# Mutating a minibinder against an actinomycete protein

The target was a mycothiol-dependent maleylpyruvate isomerase metal-binding domain-containing protein from Actinomycetes, possibly a single domain of it.

Target sequence: MDLFSHAWSALRATVAALADEDFSQPSGCASWLVRDLAYHLIIDAQDVLITLATPADGTPTADATTYWHVTNGPPAAEDPLSALTVRLAAAYEDMALLKFHLDDVGAAAARAAKLADPTARVTTQGQVLTVEDYLTAYVLEWTLHHLDLTAHLPTAPAPPPRPCPIPVRHWNGSRARRSPRPSRTRMCCWPGRGVRPRRRRRRPNSLPLR

Starting minibinder, 63 residues: MKEKDFENITDEELEKLAEKAGKHPNPAIGAALKFFYEFVKNTKNKKHRVFFLEKLKEKYGDL

Co-folded model of the target and the binder:
């Protein structure tokens, strides 16, 4: 069994099974609701797609442990990238659309990972890794995010949503509050930068359905 | 404490941790923990095993 595919499939299945009200609960990531973390998983899947399409030459400069720098404390809620994540996640007023996008992009990332040569080199965030080490770093990320996703869920999982994605609960009800907080720029669950900073500015056409 | 045990943890001990995790009263947490320990067991590099267990303990330590 491929550990990357299994960890990713399990995490995506958990998101698909969430009830609409679960998305408004705090996650295990400081400052992020479950909704915000679920959106972050779309960014993770996009990072996988981009990195696997970005070959490199040369000796790897990082491996599965050094890539994350995960010993840096949790990111501050005031981090502009964390705040941007919250704003972009809020644009998904219908949780069925968030689930659809995650499933669509996530399935593509899974297929790309399955087809990749594990010994090939890729580059991301100024580092060179083997595909195998890059995907192993994401197994760690996915398994920790799975715990982050479920940190405050009830002991009995909600039934799966119906096939027709019509909200049946307080899907667009009042928000609890988000807790913008402290100072240093980090992603909530990544002490370094798990998602490449955006530097190219095309138009803000950021959510393709394909 | 647990860091010392992490350096010497065996595949059998990881299997027992995974089995115990599968019995967690919250099935979603149990499944995630079970998979985490299986991931660690399938990690051949001992330094990587220690690192991954330390990350789990740092945030979700005494589950």
């Amino acid at each position: 069994m491929d550990l990357f595919s299994h960890a990713w499939s399990a995490l995506r299945a958990t998101v698909a099974a969430l009830a609409d009200e679960d998305f408004s609960q705090p996650s295990g990531c400081a400052s992020w609701l479950v909704r915000d973390l679920a959106y972050h998983l779309i960014i993770d899947a996009q990072d996988v797609l981009i990195t696997l399409a970005t070959p490199a030459d040369g000796t790897p400069t990082a491996d599965a442990t050094t890539y994350w720098h995960v010993t840096n404390g949790p990111p501050a809620a005031e981090d502009p990238l964390s705040a941007l994540t919250v704003r972009l996640a809020a644009a998904y007023e219908d949780m069925a659309l968030l689930k659809f996008h995650l499933d669509d992009v996530g399935a593509a990332a899974a297929r790309a990972a399955k087809l990749a040569d594990p010994t090939a080199r890729v580059t991301t965030q100024g580092q060179v890794l083997t595909v195998e080490d890059y995907l192993t770093a994401y197994v760690l990320e996915w398994t920790l995010h799975h715990l982050d996703l479920t940190a405050h869920l009830p002991t009995a999982p909600a039934p799966p949503p119906r096939p027709c994605p019509i909200p049946v609960r307080h899907w667009n009800g009042s928000r609890a509050r988000r807790s913008p907080r402290p100072s240093r720029t980090r992603m909530c669950c990544w002490p370094g930068r798990g998602v490449r900073p955006r530097r190219r500015r095309r138009r803000p056409n950021s959510l393709p359905l394909r | 404490m647990k860091e010392k045990d992490f350096e010497n943890i065996t595949d059998e001990e990881l299997e027992k941790l995974a089995e115990k995790a599968g019995k967690h009263p919250n099935p979603a947490i149990g499944a995630a923990l079970k998979f985490f320990y299986e991931f660690v067991k399938n990690t051949k590099n001992k330094k990587h095993r220690v690192f991954f267990l330390e990350k789990l303990k740092e945030k979700y330590g005494d589950l």

The site centred on a helical stretch of the target, from T136 to T150. Around it lay target residues L3, H6, A7 and G28, the segment from D63 to H69, and a loop from L153 to R162. The binder faced this surface mainly with helices 3 and 4.

Every structure and binding outcome described here was predicted by computation, and none was measured. In each round, a script mutated the best design so far, called the incumbent.

## Round 1: F35Y

Binder F35, in helix 3, lay against target L3, H6, A7 and T143. With tyrosine there, predicted binding was weaker. The new ring touched target H6 and A10, and binder F36 lost target L140. The added hydroxyl probably kept the ring from settling in its former place.

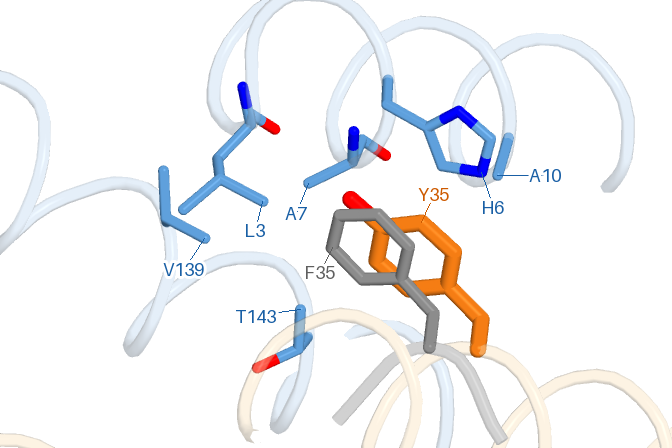
F35Y beside target L3, H6, A7, A10 and T143, with the old side chain gray, the new one orange and target residues blue. The close-ups each come from a single predicted structure, whose polar contacts are dashed; some don't hold up in repeat predictions, and the text doesn't count them.

## Round 2: F39Y

One turn along helix 3, binder F39 met target T136, V139 and L140. Adding a hydroxyl made the modelled interaction much weaker. The variant could not be placed reliably, but burying a polar group against this largely nonpolar patch may have been costly.

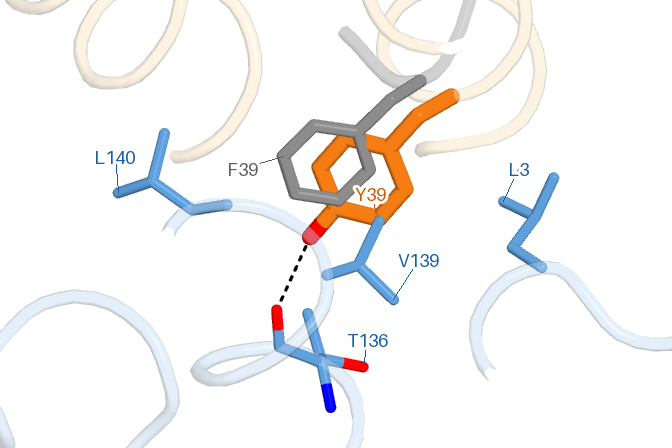
F39Y with target L3, T136, V139 and L140.

## Round 3: F35E/F36L/H48I/K55N

Binder F35 occupied the patch around target H6, and F36 touched target L140, T143 and L144. In helix 4, H48 hydrogen-bonded to target D63 and touched T65, while K55 grazed target L144. Together, the mutations were expected to hurt.

The binder moved: E35 only brushed target R162, L36 kept just target T143, I48 met target A64, and N55 met target L140. Reduced aromatic packing was a plausible cause, although no mutation was isolated.

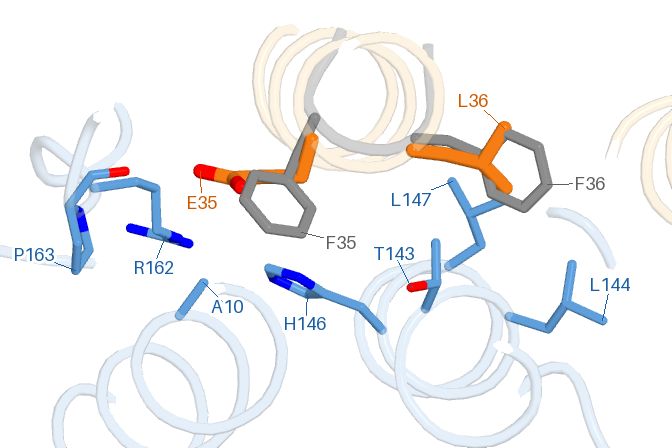
F35E/F36L near target T143, L144 and R162, with the old binder superimposed on the new pose.

## Round 4: E58K

Binder E58, in helix 4, had no consistent contact with the target. Reversing its charge left predicted binding about the same, and the mutation was not kept. Lysine found no steady partner either, suggesting that charge mattered little here.

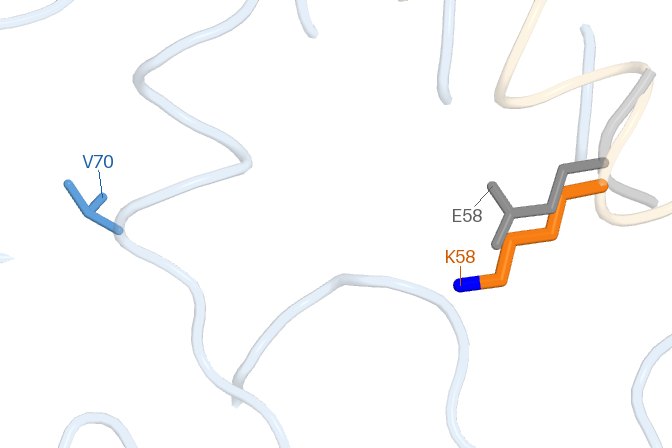
E58K with target V70.

## Round 5: N26E/F35V/F51M/F52H

Binder loop residue N26 hydrogen-bonded to the backbone of target L153 and P154, and F35 sat by target H6. In helix 4, F51 and F52 both touched target T65 and L140, with F52 also reaching target T136. The modelled interaction got weaker.

In the altered pose, V35 retained target H6, A7 and T143, but E26, M51 and H52 made only glancing contacts. The cost may have been spread over several positions.

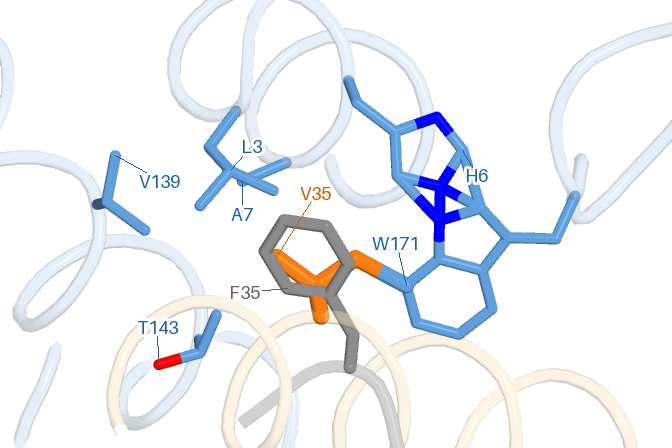
F35V among target L3, H6, A7 and T143.

## Round 6: N26D/F35L/H48L/K59Y

Binder K59, in helix 4, formed a salt bridge with target D148 and a hydrogen bond to the backbone of target G28. It was replaced along with N26, F35 and H48, whose target partners included P154, H6 and D63, respectively. Predicted binding was far weaker.

The repositioned binder set Y59 against target L144, C189 and R193, with a hydrogen bond to the arginine. D26 touched target P157, L35 kept only target H6, and L48 met target A64 and T65. These contacts apparently could not replace the polar bonds and packing given up.

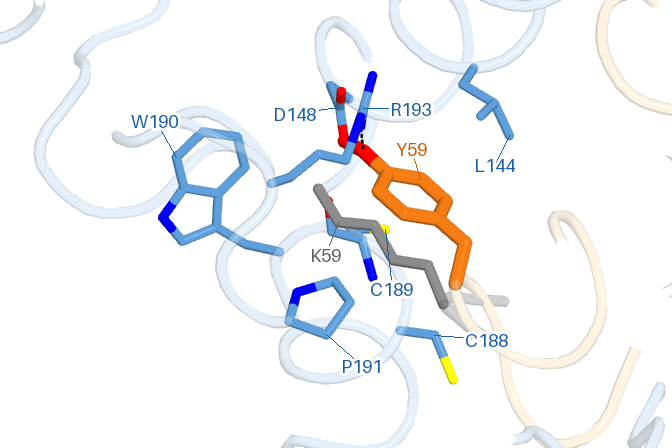
K59Y near target L144, D148, C189 and R193, with the old binder overlaid on the new pose.

## Round 7: F52D

The ring of binder F52 covered target T65, T136 and L140. Aspartate in its place was expected to hurt greatly. No dependable arrangement of the complex emerged. A short, charged side chain would likely cover target L140 poorly and be costly to remove from water.

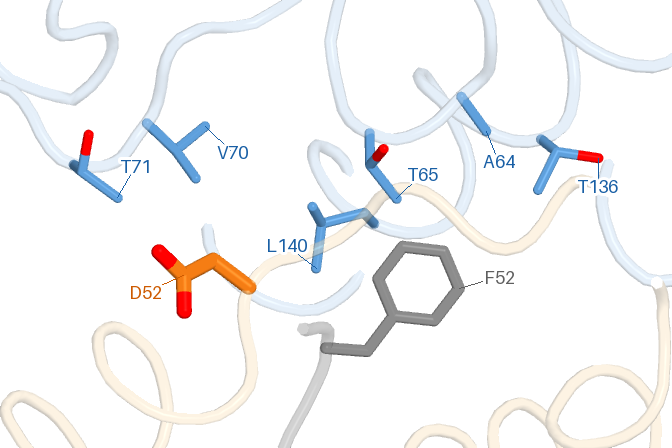
F52D placed on the earlier design's pose, near target T65, T136 and L140.

## Round 8: K59R

Binder K59, the partner of target G28 and D148, became arginine. The modelled interaction was essentially unchanged, so lysine stayed. R59 preserved the salt bridge to target D148 without the bond to G28, which suggested that the charge pair was the more important contact.

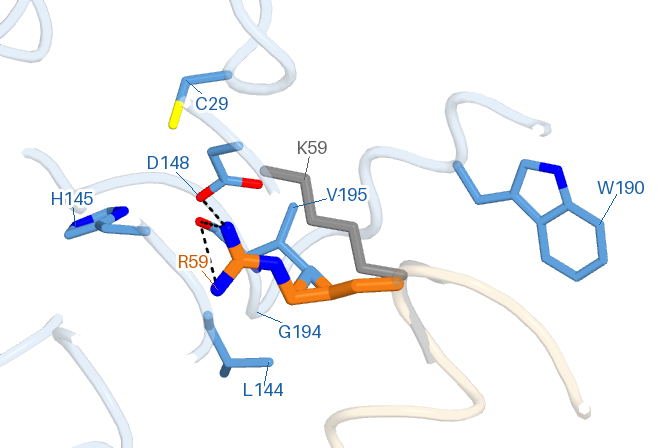
K59R near target C29, L144 and D148, with the old binder aligned to the new pose.

## Round 9: N42A

Binder N42, in helix 3, rested against target L3. Trimming it to alanine made little difference to predicted binding, and the incumbent stood. A42 still reached target L3, so the amide seemed dispensable.

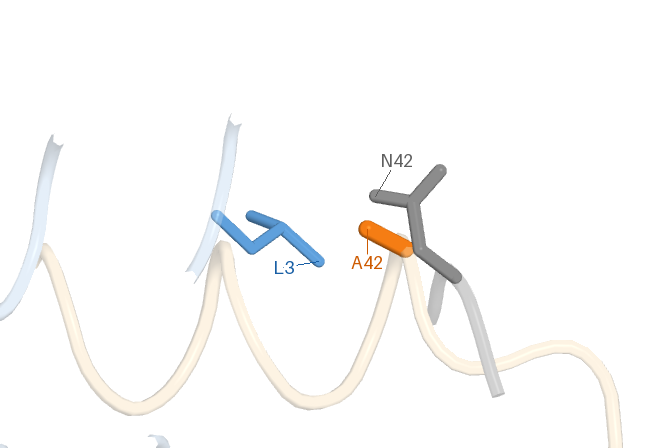
N42A beside target L3.

## Round 10: K59Y

Tyrosine again replaced the binder lysine that engaged target G28 and D148, this time alone. The modelled interaction became much weaker. The binder's placement was uncertain, but a neutral ring cannot form a salt bridge, a likely reason for the loss. This mutation could also have accounted for much of the outcome of round 6.

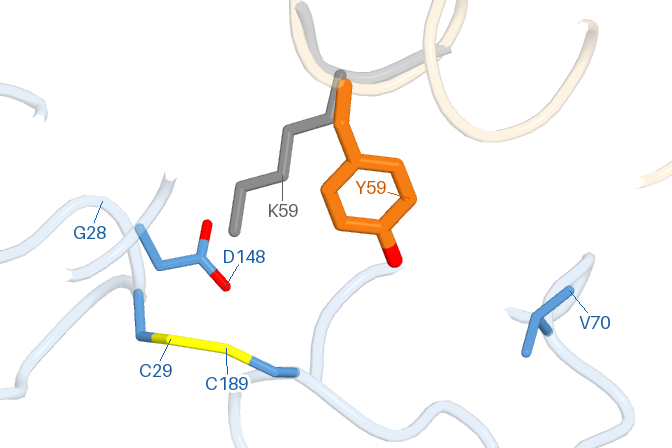
K59Y superimposed on the earlier design's pose, near target G28, C29 and D148.

## Round 11: K59V

Valine, short and branched, replaced binder K59 opposite target G28 and D148. Predicted binding was far weaker, and the model offered no trustworthy pose. Taken with arginine and tyrosine, valine pointed to a need for a long, positive side chain able to reach target D148.

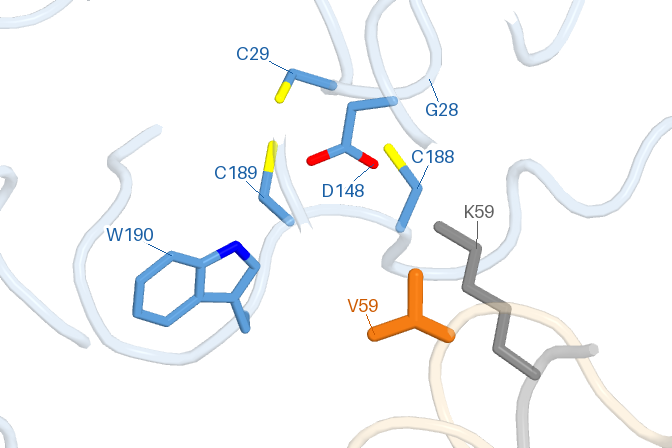
K59V with target G28, C29 and D148.

## Round 12: F52Y

Binder F52, lying over target T65, T136 and L140, gained a hydroxyl. The modelled interaction got stronger, and this variant became the incumbent.

Y52 stayed against target T65 and L140 as the binder adjusted its position. Binder H48 gained packing with target D63 and a hydrogen bond to target T65. Unlike aspartate, tyrosine preserved the large ring. Its hydroxyl showed no bond to the target, so the benefit may have come indirectly, through better seating of helix 4.

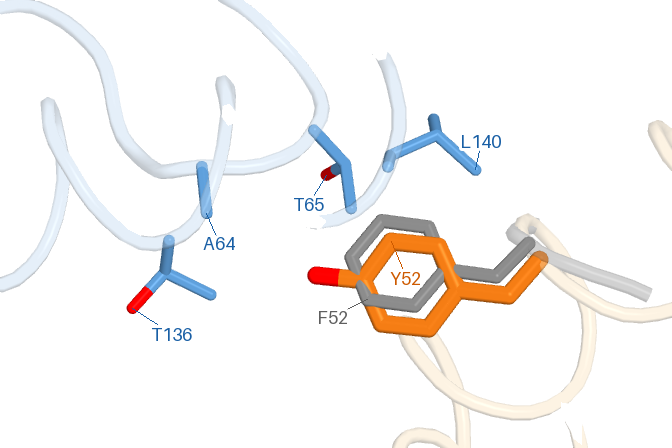
F52Y with target A64, T65, T136 and L140.

## Round 13: L56F

In the incumbent carrying F52Y, helix 4 residue L56 only skimmed target L144 and L147. Enlarging it to phenylalanine was expected to hurt substantially. F56 did contact target L147, but the binder shifted, and its F36, H48 and Y60 lost packing with target L140, D63 and D148, respectively. The ring may have acted as a wedge.

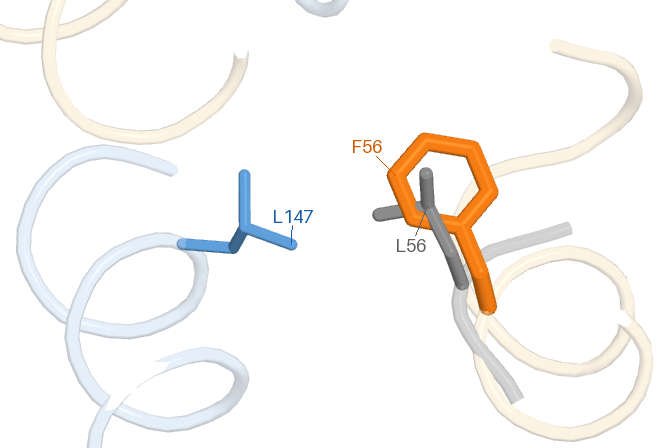
L56F beside target L147, with the old binder superimposed on the new pose.

## Round 14: A32I

Binder A32, in helix 3, presented its methyl group to target H146 and L147. With isoleucine, predicted binding was much stronger, and A32I joined F52Y in the incumbent.

I32 touched the same target residues in an adjusted pose, while binder F36 lost target L140. The contacts alone did not explain the gain, though the larger aliphatic side chain probably buried more nonpolar surface.

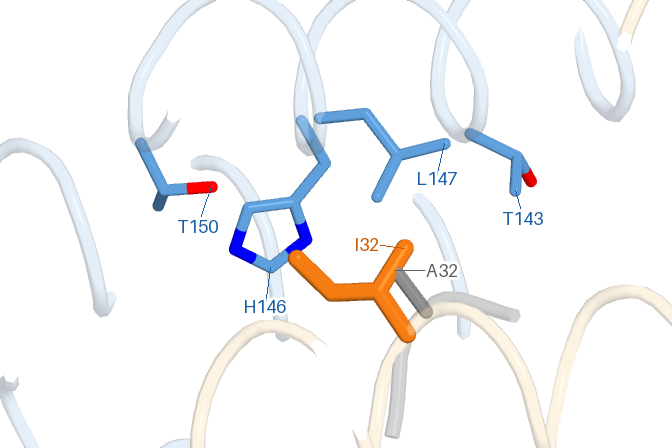
A32I among target T143, H146, L147 and T150.

## Round 15: Y60T

Binder Y60, in helix 4, lay against target L147 and D148 and hydrogen-bonded to both the backbone and side chain of that aspartate. Threonine left the modelled interaction about as strong as before, and the variant was not adopted.

T60 merely grazed target L147, but the binder moved and its K59 gained contact with target L144. Either that compensated, or the tyrosine's bonds contributed little, as can happen when water competes for the same groups.

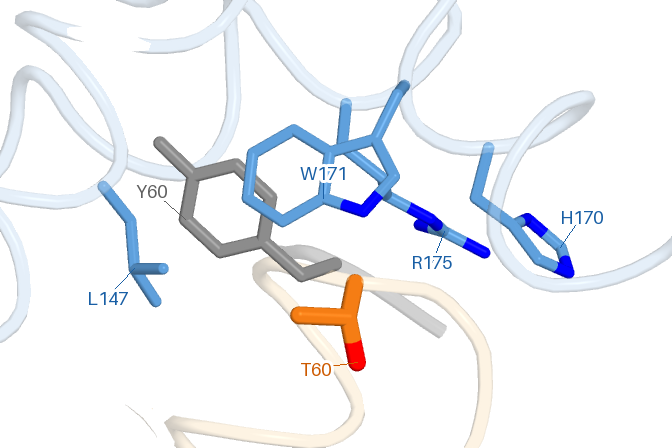
Y60T near target L147, H170, W171 and R175, with the old binder overlaid on the new pose.

## Round 16: N42E/E54K/Y60T/L63I

Binder N42 now only brushed target L3, and E54 in helix 4 had no steady partner. Y60 still engaged target L147 and D148, and the binder's loop residue L63 touched target L147. The combination was expected to help, and all four mutations were carried forward.

E42 rested on target L3 and formed a salt bridge with target R162. K54 and I63 made no lasting contact, and T60 grazed target L147. Elsewhere, binder I32 reached target P159, while F36 and K55 gained target L140. The salt bridge was an appealing explanation, but N42E was never tested alone.

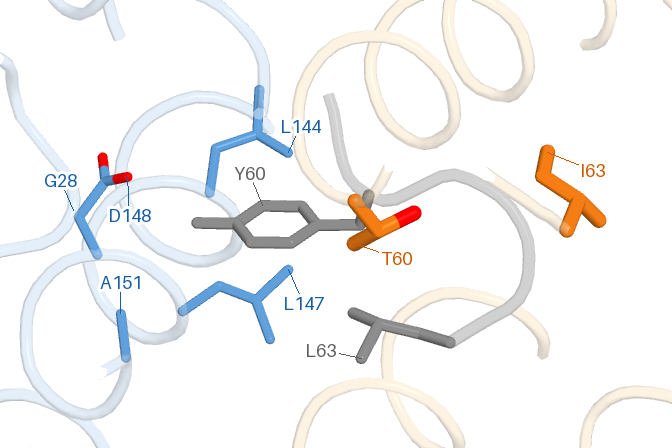
Y60T/L63I with target L144, L147, D148 and A151.

## Round 17: N26W

By this point, binder N26 made only faint contact with target L153 and P154. Predicted binding hardly changed with tryptophan, so asparagine remained. W26 spread across target A151, H152, L153 and P154. As the binder moved, its P27 and A28 gained target A158 and T150, respectively, but I32 lost target P159. Gains and losses may have cancelled.

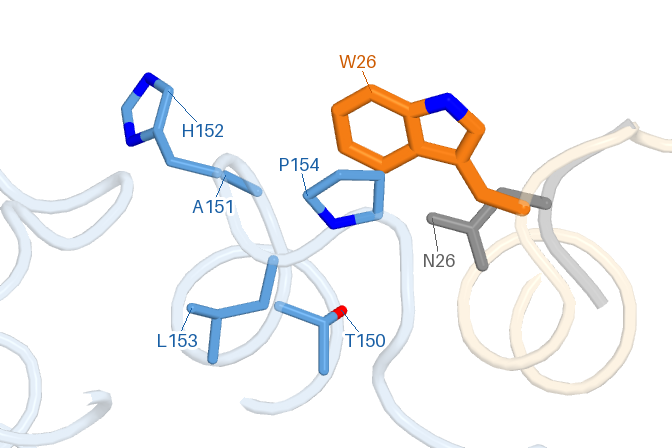
N26W alongside target T150 through P154.

## Round 18: A31G/F39A/E42D/K59I

In binder helix 3, A31 touched target P159, F39 covered target L3, T136, V139 and L140, and E42 engaged target L3 and R162. Binder K59 lay along target L144 and L147 and paired with D148. The modelled interaction got far weaker, and the incumbent was retained.

In the changed pose, G31 scarcely reached target P159, A39 kept only target L3, and D42 had no stable contact. I59 met target L144, L147 and M187 without a salt bridge. Binder E38 and H48 also lost their bonds to target R162 and D63, respectively. Lost packing and charge pairing probably both contributed, though their shares could not be separated.

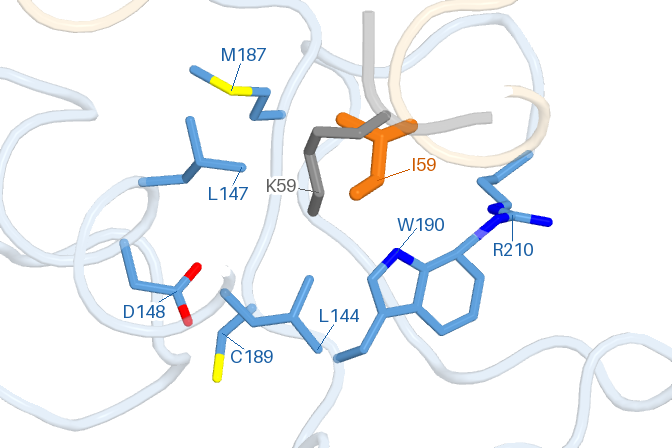
K59I near target L144, L147, D148 and M187.

## The resulting design: A32I/N42E/F52Y/E54K/Y60T/L63I

The best design was the incumbent from round 16. Its interface was modelled with confidence, and its predicted binding was much stronger than that of the starting design.

Final sequence: MKEKDFENITDEELEKLAEKAGKHPNPAIGAILKFFYEFVKETKNKKHRVFYLKKLKEKTGDI

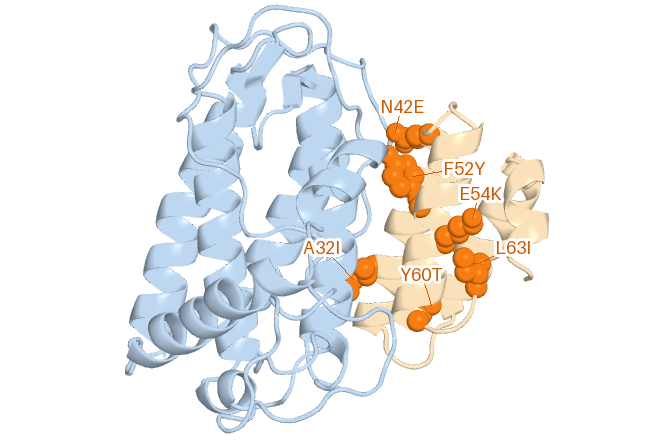
The whole final complex, with the target pale blue, the binder pale orange and side chains that differ from the start as orange spheres.

## What this target wants from a binder

The predictions favored a nonpolar face on binder helices 3 and 4. Isoleucine at position 32, against target H146 and L147, gave the largest step forward. Phenylalanine was preferred to tyrosine at binder position 35, near target H6 and T143, and at 39, near target V139 and L140. At binder position 52, over target T65 and L140, the preference was reversed. Binder F36 and F51 completed this face, but were changed only in combinations.

Around that core, the models favored complementary polar groups, above all lysine or arginine at binder position 59 to pair with target D148. Binder H48 bonded to target D63 and T65, and binder E38 and E42 paired with target R162, although their individual worth was not established.

The predictions argued against aspartate at binder position 52, phenylalanine at 56 and neutral replacements at 59. Single mutations at binder positions 26, 58 and 60 made little difference, even where they added or removed contacts.